# Fitting an antibody to an OsmC family protein

A glycine leaves a gap among the side chains of one helix in the target, an OsmC family protein from Actinomycetes. The binder, an antibody Fv, sets its heavy chain against this helix and a neighbouring one, and its light chain against a nearby loop.

Target sequence: MGYAACFGTTLALLGQRGKLRADDAEIDSSVTLIPTDGGRFELGVDLRISLPSVTGEQAVGLVETAHQICPYSNATRGNIDVTLVVNGTRL

Starting design: VH: QVQLVQSGAEVKKPGSSVKVSCKASGYTFTSRYMHWVRQAPGQGLEWMGWILPLLEVTQYNEKFKGRVTITADKSTSTAYMELSSLRSEDTAVYYCARGRMALDYWGQGTTVTVSS VL: DIQMTQSPSSLSASVGDRVTITCKASQNVFSKLAWYQQKPGKAPKSLISSASTLQSGVPSRFSGSGSGTDFTLTISSLQPEDFATYFCQQYIKAPSTFGQGTKVEIK

This is the structural model for those sequences.
């Protein structure tokens, strides 16, 4: 989906700024339809990011910052429950 | 031991600028967000923005549009907040605070007084 | 911007009382809510993040609950050192915003 691609591009650009290799990120995204009252649905999004070349707090910082500035993250903020996992660590 | 030590109190005239420093110790400075929050006398807390020194990326509260600049010097583990075009309503205590998005450690505060 | 409204603005209580402070967000903030304690002349101190996660070194008499728009900070048995002003903060969307504060005073 467009979210994962946009997020990956954002990570790569931020990696360049921080002199961290983030262009090898692998992003698995999933979208869940969550039934609500009244027969309507809400969306849940899971983004699972593997950063093979970046570890620890640096990886957390990259992903959190990407989530703050990525256009899709800005569009979903407050409306969709987005879960981020980086290198196995849920944010 | 995480410690955030801010520069001393300032008295400024309207129209001038102030630059407050925040020296960090006891953790990896570059890997944690540094936020700036101010508190006018008798009032609540107002978020101004953050920097992640690792990436040199900032986010600002639009209220301060064009008047606030947040920077970091990685070599001295020091963050700075500069507020320009000062007005009397900018009189406040200015805090630096560390954290992801919630703030876990705070500096002691820097009182900035803007008066003619 | 997301408005954060605290209730009450102030309260008077005695040592040993159970104190409840509420915080209401104008929009869904999920669980991205923190609580702070501030004593006069001092910087705020972190109490709770993620609506209910107690910060290191914070006594267990403090607890937080809620999600979405309605949140509560509870002090189960008020101690003398708990007389202070308490603030909530949403951090889901910039600008991050704080409640106006709740002053807890000695009765």
């Amino acid at each position: 989906m467009g979210y994962a691609a946009c997020f990956g591009t954002t990570l790569a650009l931020l990696g360049q700024r921080g002199k961290l290799r983030a262009d090898d990120a692998e992003i698995d995204s999933s979208v869940t339809l969550i039934p609500t009252d009244g027969g309507r649905f809400e969306l849940g999004v899971d983004l699972r990011i593997s950063l093979p070349s970046v570890t620890g707090e640096q990886a957390v910082g990259l992903v959190e910052t990407a989530h703050q500035i990525c256009p899709y993250s800005n569009a979903t903020r407050g409306n969709i429950d987005v879960t981020l996992v980086v290198n196995g660590t849920r944010l | 031991q995480v410690q955030l030590v801010q520069s001393g109190a300032e008295v400024k005239k309207p129209g001038s600028s102030v630059k407050v420093s925040c020296k960090a110790s006891g953790y990896t400075f570059t890997s944690r967000y540094m936020h700036w929050v101010r508190q006018a006398p008798g009032q609540g807390l107002e978020w101004m923005g953050w920097i992640l020194p690792l990436l040199e990326v900032t986010q600002y509260n639009e209220k301060f549009k064009g008047r606030v600049t947040i920077t970091a010097d990685k070599s001295t583990s020091t963050a700075y907040m500069e507020l320009s075009s000062l007005r009397s309503e900018d009189t406040a205590v200015y805090y630096c605070a560390r954290g992801r998005m919630a703030l876990d450690y705070w500096g002691q505060g820097t009182t900035v007084t803007v008066s003619s | 911007d997301i408005q954060m409204t605290q209730s009450p603005s102030s309260l008077s209580a005695s040592v040993g009382d159970r104190v409840t402070i509420t915080c209401k967000a104008s929009q869904n903030v999920f669980s991205k809510l923190a609580w702070y304690q501030q004593k006069p002349g001092k910087a705020p101190k972190s109490l709770i993040s993620s609506a209910s996660t107690l910060q290191s070194g914070v006594p267990s008499r403090f607890s937080g609950s809620g999600s979405g728009t309605d949140f509560t900070l509870t002090i189960s048995s008020l101690q003398p050192e708990d007389f202070a002003t308490y603030f909530c903060q949403q951090y889901i969307k910039a600008p991050s915003t704080f409640g106006q504060g709740t002053k807890v005073e000695i009765k």

Numbering runs sequentially along each chain. All structures and binding changes here are computed predictions, not laboratory measurements.

## Round 1

Heavy-chain E56→G replaces a residue whose backbone hydrogen-bonds to target R17, while heavy-chain R100→K replaces one that touches target V60 and salt-bridges to E64. Is the pair an upgrade or a downgrade?

It is a large predicted downgrade, so the starting design stays. No reliable pose emerges, and neither replacement can be blamed alone.

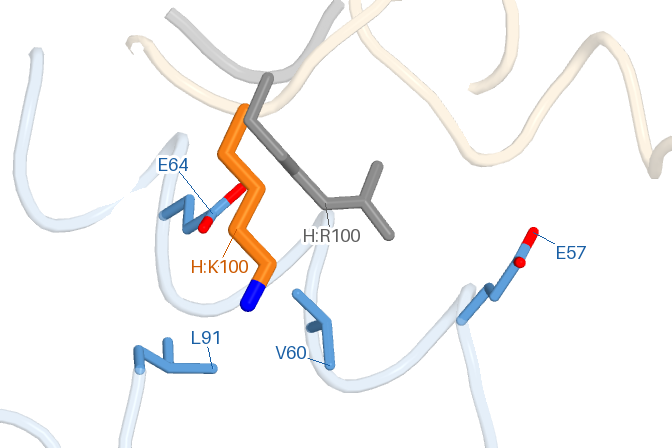
Heavy-chain R100→K is shown with the old side chain gray, the new one orange, and target residues including V60 and E64 blue. Throughout, dashed lines are the polar contacts of just the one model drawn; the text follows the consensus of the predictions, so the two can differ.

## Round 2

Heavy-chain R100→W puts an aromatic side chain in CDR-H3, where arginine meets target V60 and E64. What is the consequence for binding?

Predicted binding is enhanced, and this becomes the running best. Tryptophan gives up the salt bridge but covers target V60, G61 and E64. Heavy-chain M101 gains contact with target Q68, while heavy-chain Y33 leaves target E64. The broad ring probably suits the space over the glycine.

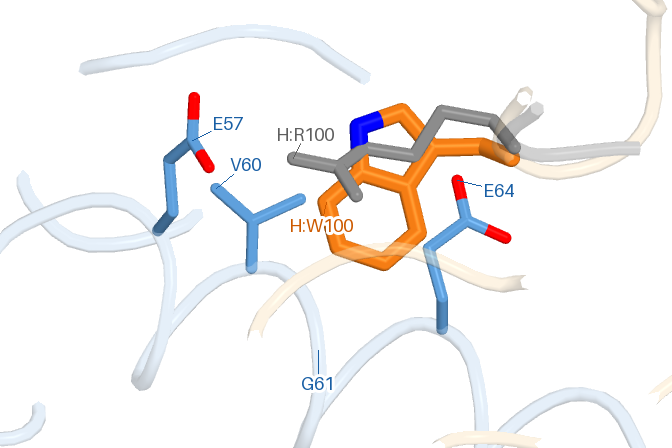
Heavy-chain R100→W appears beside target V60, G61 and E64.

## Round 3

Heavy-chain L55→P alters a CDR-H2 leucine that contacts target L14, L62 and T65 and bonds to R17 through its backbone. Light-chain I92→T alters a CDR-L3 contact with target R77. Does this variant bind more tightly or more loosely than the running best?

More loosely, the prediction says, and it is dropped. Proline touches target L14, R17, G18 and L62 but loses T65 and the hydrogen bond, while threonine only grazes target R77 and G78. Poorer packing at either position could be responsible.

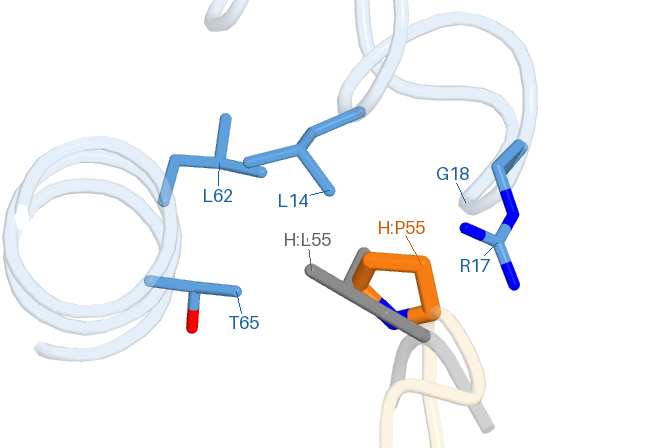
Heavy-chain L55→P appears among target L14, R17, G18, L62 and T65.

## Round 4

Heavy-chain Y33→V removes a CDR-H1 tyrosine that hydrogen-bonds to the backbone and side chain of target T65. Could this cost the binder some grip?

Yes, the modelled grip loosens sharply, and tyrosine stays. The complex cannot be placed with confidence, plausibly because valine has neither the reach nor the hydroxyl for those bonds.

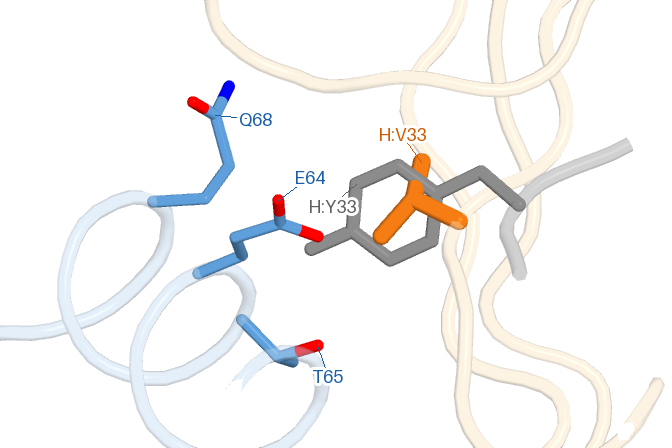
Heavy-chain Y33→V is drawn with target E64, T65 and Q68.

## Round 5

Heavy-chain Y33→G, L52→G and L55→P change residues touching target T65, G61 and the patch around L14, respectively. Light-chain N28→S changes one that brushes target G78. Is the combination enhancing, neutral or detrimental?

It is strongly detrimental to predicted affinity and is discarded. No dependable pose remains. Losing the tyrosine may be enough, given round 4, but the four effects cannot be separated.

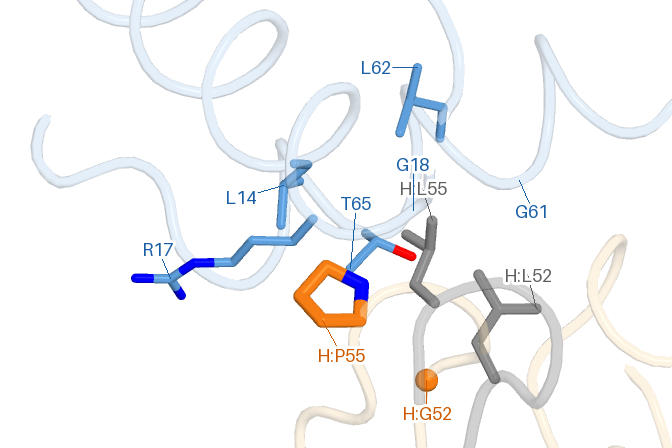
Heavy-chain L55→P and L52→G appear with target L14, R17, G61, L62 and T65.

## Round 6

Heavy-chain W100→L swaps the ring lying over target V60, G61 and E64 for a branched side chain. Is that an upgrade or a downgrade?

The prediction is a steep downgrade, so tryptophan remains. There is no trustworthy pose to inspect, but hydrophobicity alone seems insufficient here.

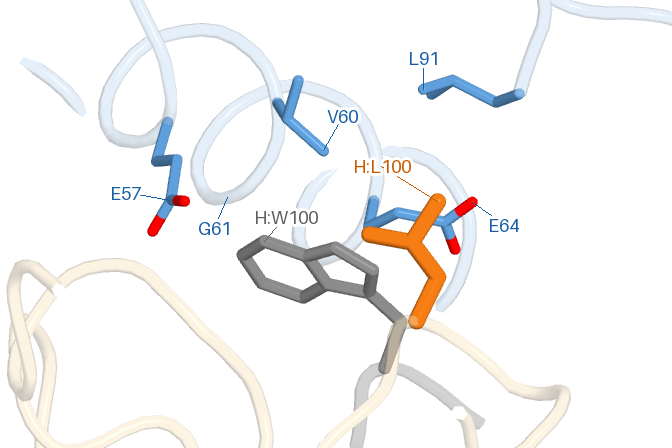
Heavy-chain W100→L is drawn beside target V60, G61 and E64.

## Round 7

Heavy-chain Y33→R offers a charged hydrogen-bond donor in place of the tyrosine bonded to target T65. How does binding respond?

Computed binding is greatly reduced, and the replacement is dropped. The pose becomes uncertain. Since valine also fails, the position may need a rigid ring presenting a hydroxyl.

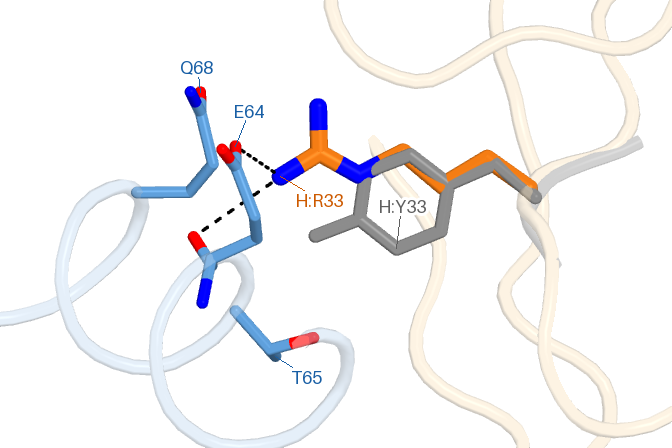
Heavy-chain Y33→R appears with target E64, T65 and Q68.

## Round 8

Light-chain N28→R lengthens a CDR-L1 residue that scarcely reaches target G78, and light-chain I92→L reshapes one resting against target R77. Is binding tighter or looser?

It is predicted to be tighter, and both replacements enter the running best. Arginine forms a salt bridge with target E42 and a hydrogen bond to the backbone of target N79, while leucine keeps the R77 contact. The new polar links are a plausible cause, though neither replacement is tested alone.

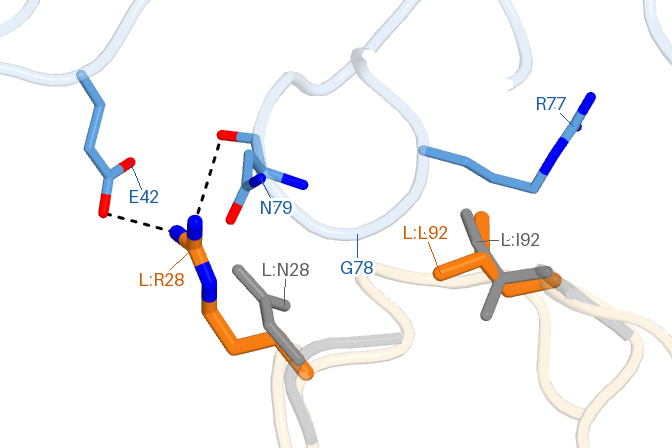
Light-chain N28→R and I92→L appear with target E42, R77, G78 and N79.

## Round 9

Heavy-chain L52→R brings a charge to the CDR-H2 position lying against target G61. Could the grip suffer?

Yes, the predicted grip weakens greatly, so leucine stays. Arginine still touches target G61, but nearby contacts shift: among other changes, heavy-chain L54 trades target Q58 for G18. These shifts do not clearly explain the loss, which may reflect the cost of burying a charge.

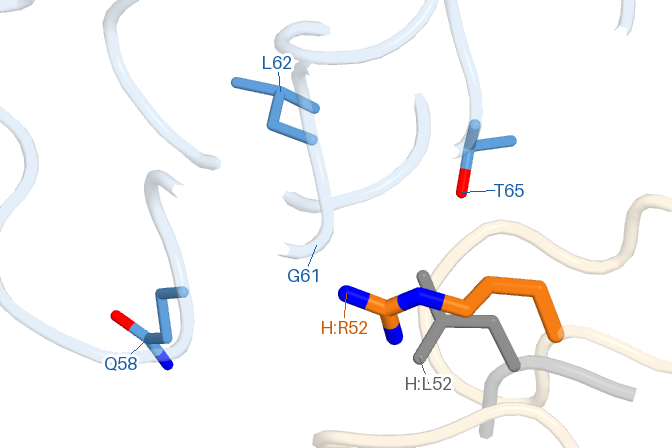
Heavy-chain L52→R is drawn with target Q58, G61, L62 and T65.

## Round 10

Heavy-chain S31→R and R32→K change two CDR-H1 residues touching target E57, the second also through a salt bridge. Is the effect enhancing, neutral or detrimental?

It is detrimental to modelled affinity, and neither is kept. The new arginine contacts target Q58 instead, lysine preserves the salt bridge, and light-chain F30 loses target N79. No single cause stands out.

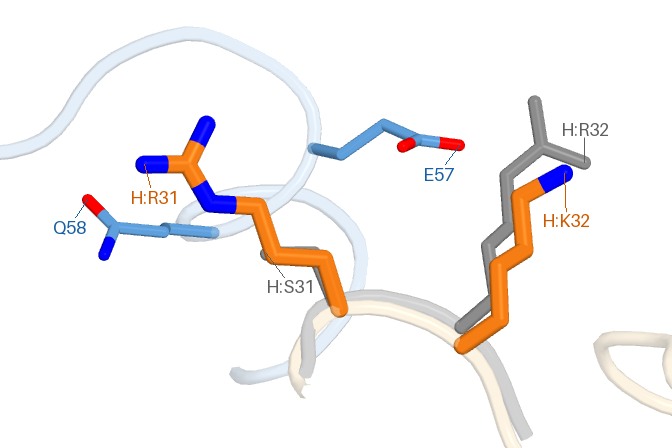
Heavy-chain S31→R and R32→K appear beside target E57 and Q58.

## Round 11

Light-chain F30→R replaces a CDR-L1 ring spanning target G78, N79, I80 and D81. Does this upgrade or downgrade binding?

It is a computed downgrade, and phenylalanine stays. Arginine contacts only target D81, forming a salt bridge that apparently cannot repay the lost aromatic packing.

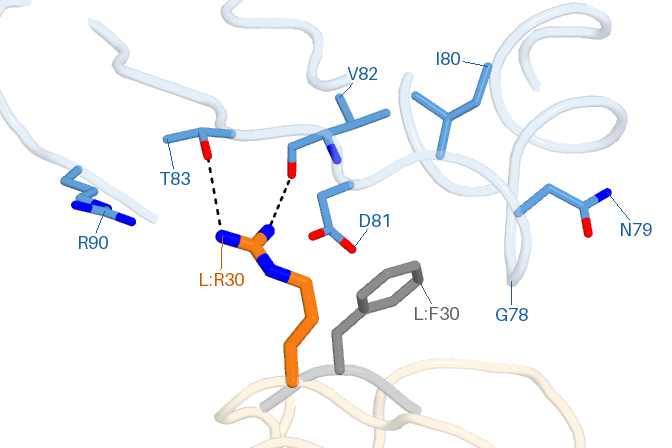
Light-chain F30→R is drawn with target G78, N79, I80 and D81.

## Round 12

Heavy-chain W100→G removes the side chain covering target V60, G61 and E64. What follows for binding?

Predicted binding is reduced, and the running best stands. Glycine makes only glancing contact with target E64, so lost packing is the likely cause. The contacts do not explain why it does less harm than leucine.

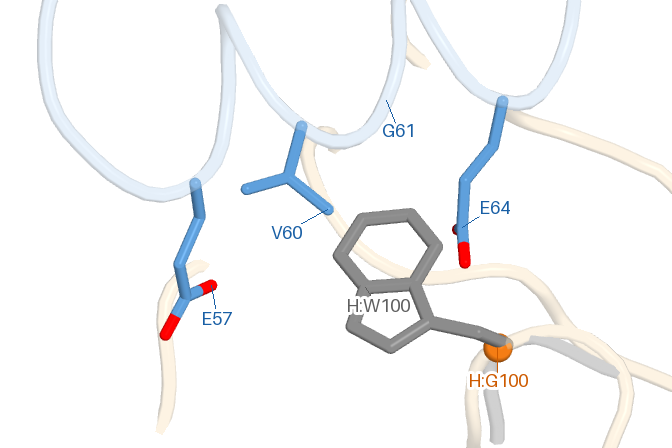
Heavy-chain W100→G appears with target V60, G61 and E64.

## Round 13

Heavy-chain W100→S puts a small polar residue where tryptophan meets target V60, G61 and E64. Light-chain R28→N reverts the arginine linked to target E42 and N79. Does the variant hold more tightly or more loosely?

Far more loosely, by prediction, and it is set aside. No convincing pose is found, perhaps because two separate anchors disappear together.

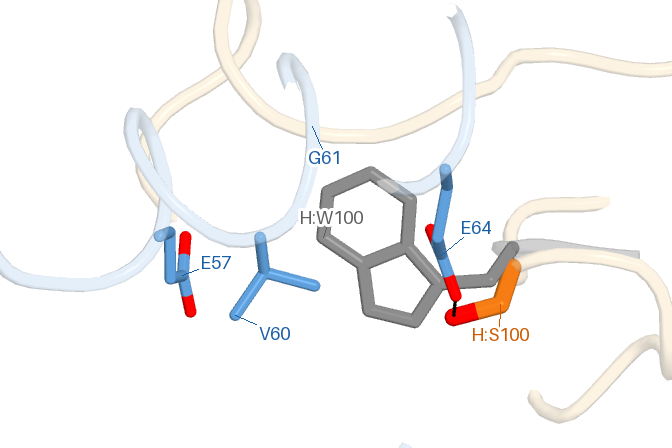
Heavy-chain W100→S is drawn beside target V60, G61 and E64.

## Round 14

Heavy-chain E56→Y replaces the CDR-H2 glutamate whose backbone bonds to target R17. Could this cost any grip?

No, the expected grip stays about the same, and the running best is unchanged. Tyrosine keeps the backbone bond, and heavy-chain W100 gains contact with target E57. The swap probably matters little because neither side chain engages the target.

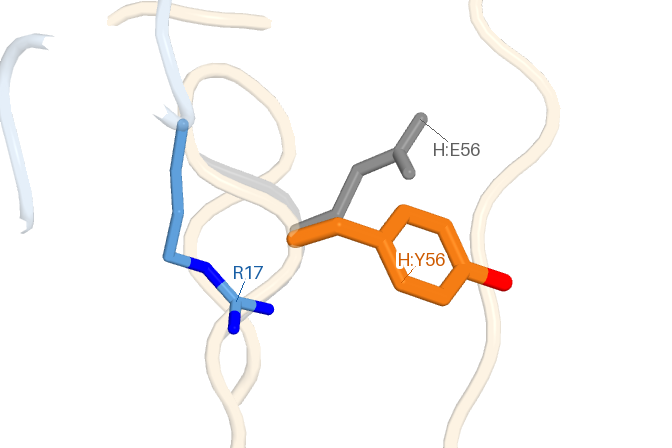
Heavy-chain E56→Y appears beside target R17.

## Round 15

Heavy-chain S31→D and L52→M change contacts with target E57 and G61, respectively. Heavy-chain L55→F enlarges the residue meeting target L14, R17, L62 and T65, and light-chain F30→W enlarges the ring along target G78 to D81. Is the set enhancing, neutral or detrimental?

It enhances predicted affinity, and all four are carried forward. Phenylalanine reaches target L14, G18, L20, G61, L62 and T65, although the backbone bonds to R17 disappear. Aspartate still touches target E57, methionine only skims G61 and T65, and tryptophan rests on I80 and D81. Heavy-chain Y33 adds a bond to the backbone of target E64 and contact with Q68. Fuller packing between the helices may explain the gain, but no replacement is isolated.

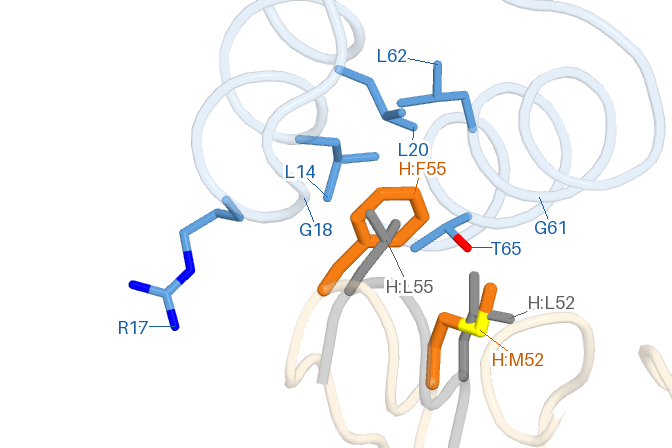
Heavy-chain L55→F and L52→M appear among target L14, G18, L20, G61, L62 and T65.

## What this target wants

The round 15 design is the best overall, with a confidently modelled interface and far better predicted binding than the start.

Final design: VH: QVQLVQSGAEVKKPGSSVKVSCKASGYTFTDRYMHWVRQAPGQGLEWMGWIMPLFEVTQYNEKFKGRVTITADKSTSTAYMELSSLRSEDTAVYYCARGWMALDYWGQGTTVTVSS VL: DIQMTQSPSSLSASVGDRVTITCKASQRVWSKLAWYQQKPGKAPKSLISSASTLQSGVPSRFSGSGSGTDFTLTISSLQPEDFATYFCQQYLKAPSTFGQGTKVEIK

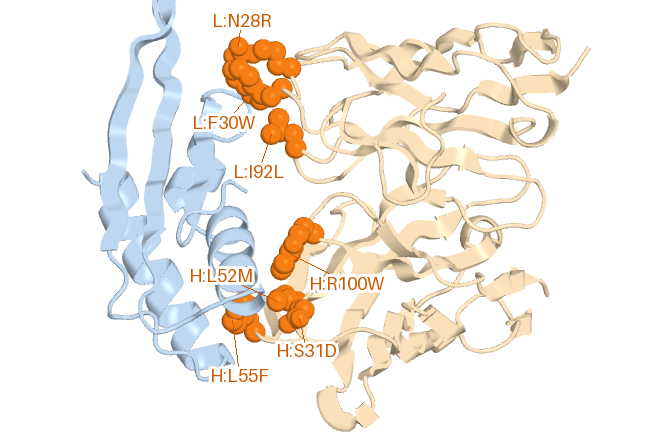
The final complex shows the target in pale blue, the binder in pale orange, and side chains that differ from the start as orange spheres.

The predictions favor aromatic residues against the target's helices: tryptophan at heavy-chain 100 over target V60, G61 and E64, and tyrosine at heavy-chain 33 bonding to target T65. With evidence only from grouped replacements, they also favor phenylalanine at heavy-chain 55 between the helices, arginine at light-chain 28 near target E42, and leucine at light-chain 92 against target R77. Light-chain 30 appears to need a ring over target I80 and D81, while heavy-chain 56 accepts glutamate or tyrosine.

They disfavor smaller side chains at heavy-chain 33 or 100, arginine at heavy-chain 33 or 52 or light-chain 30, and, less certainly, proline at heavy-chain 55. On this surface, a salt bridge appears to be a poor trade for broad aromatic packing.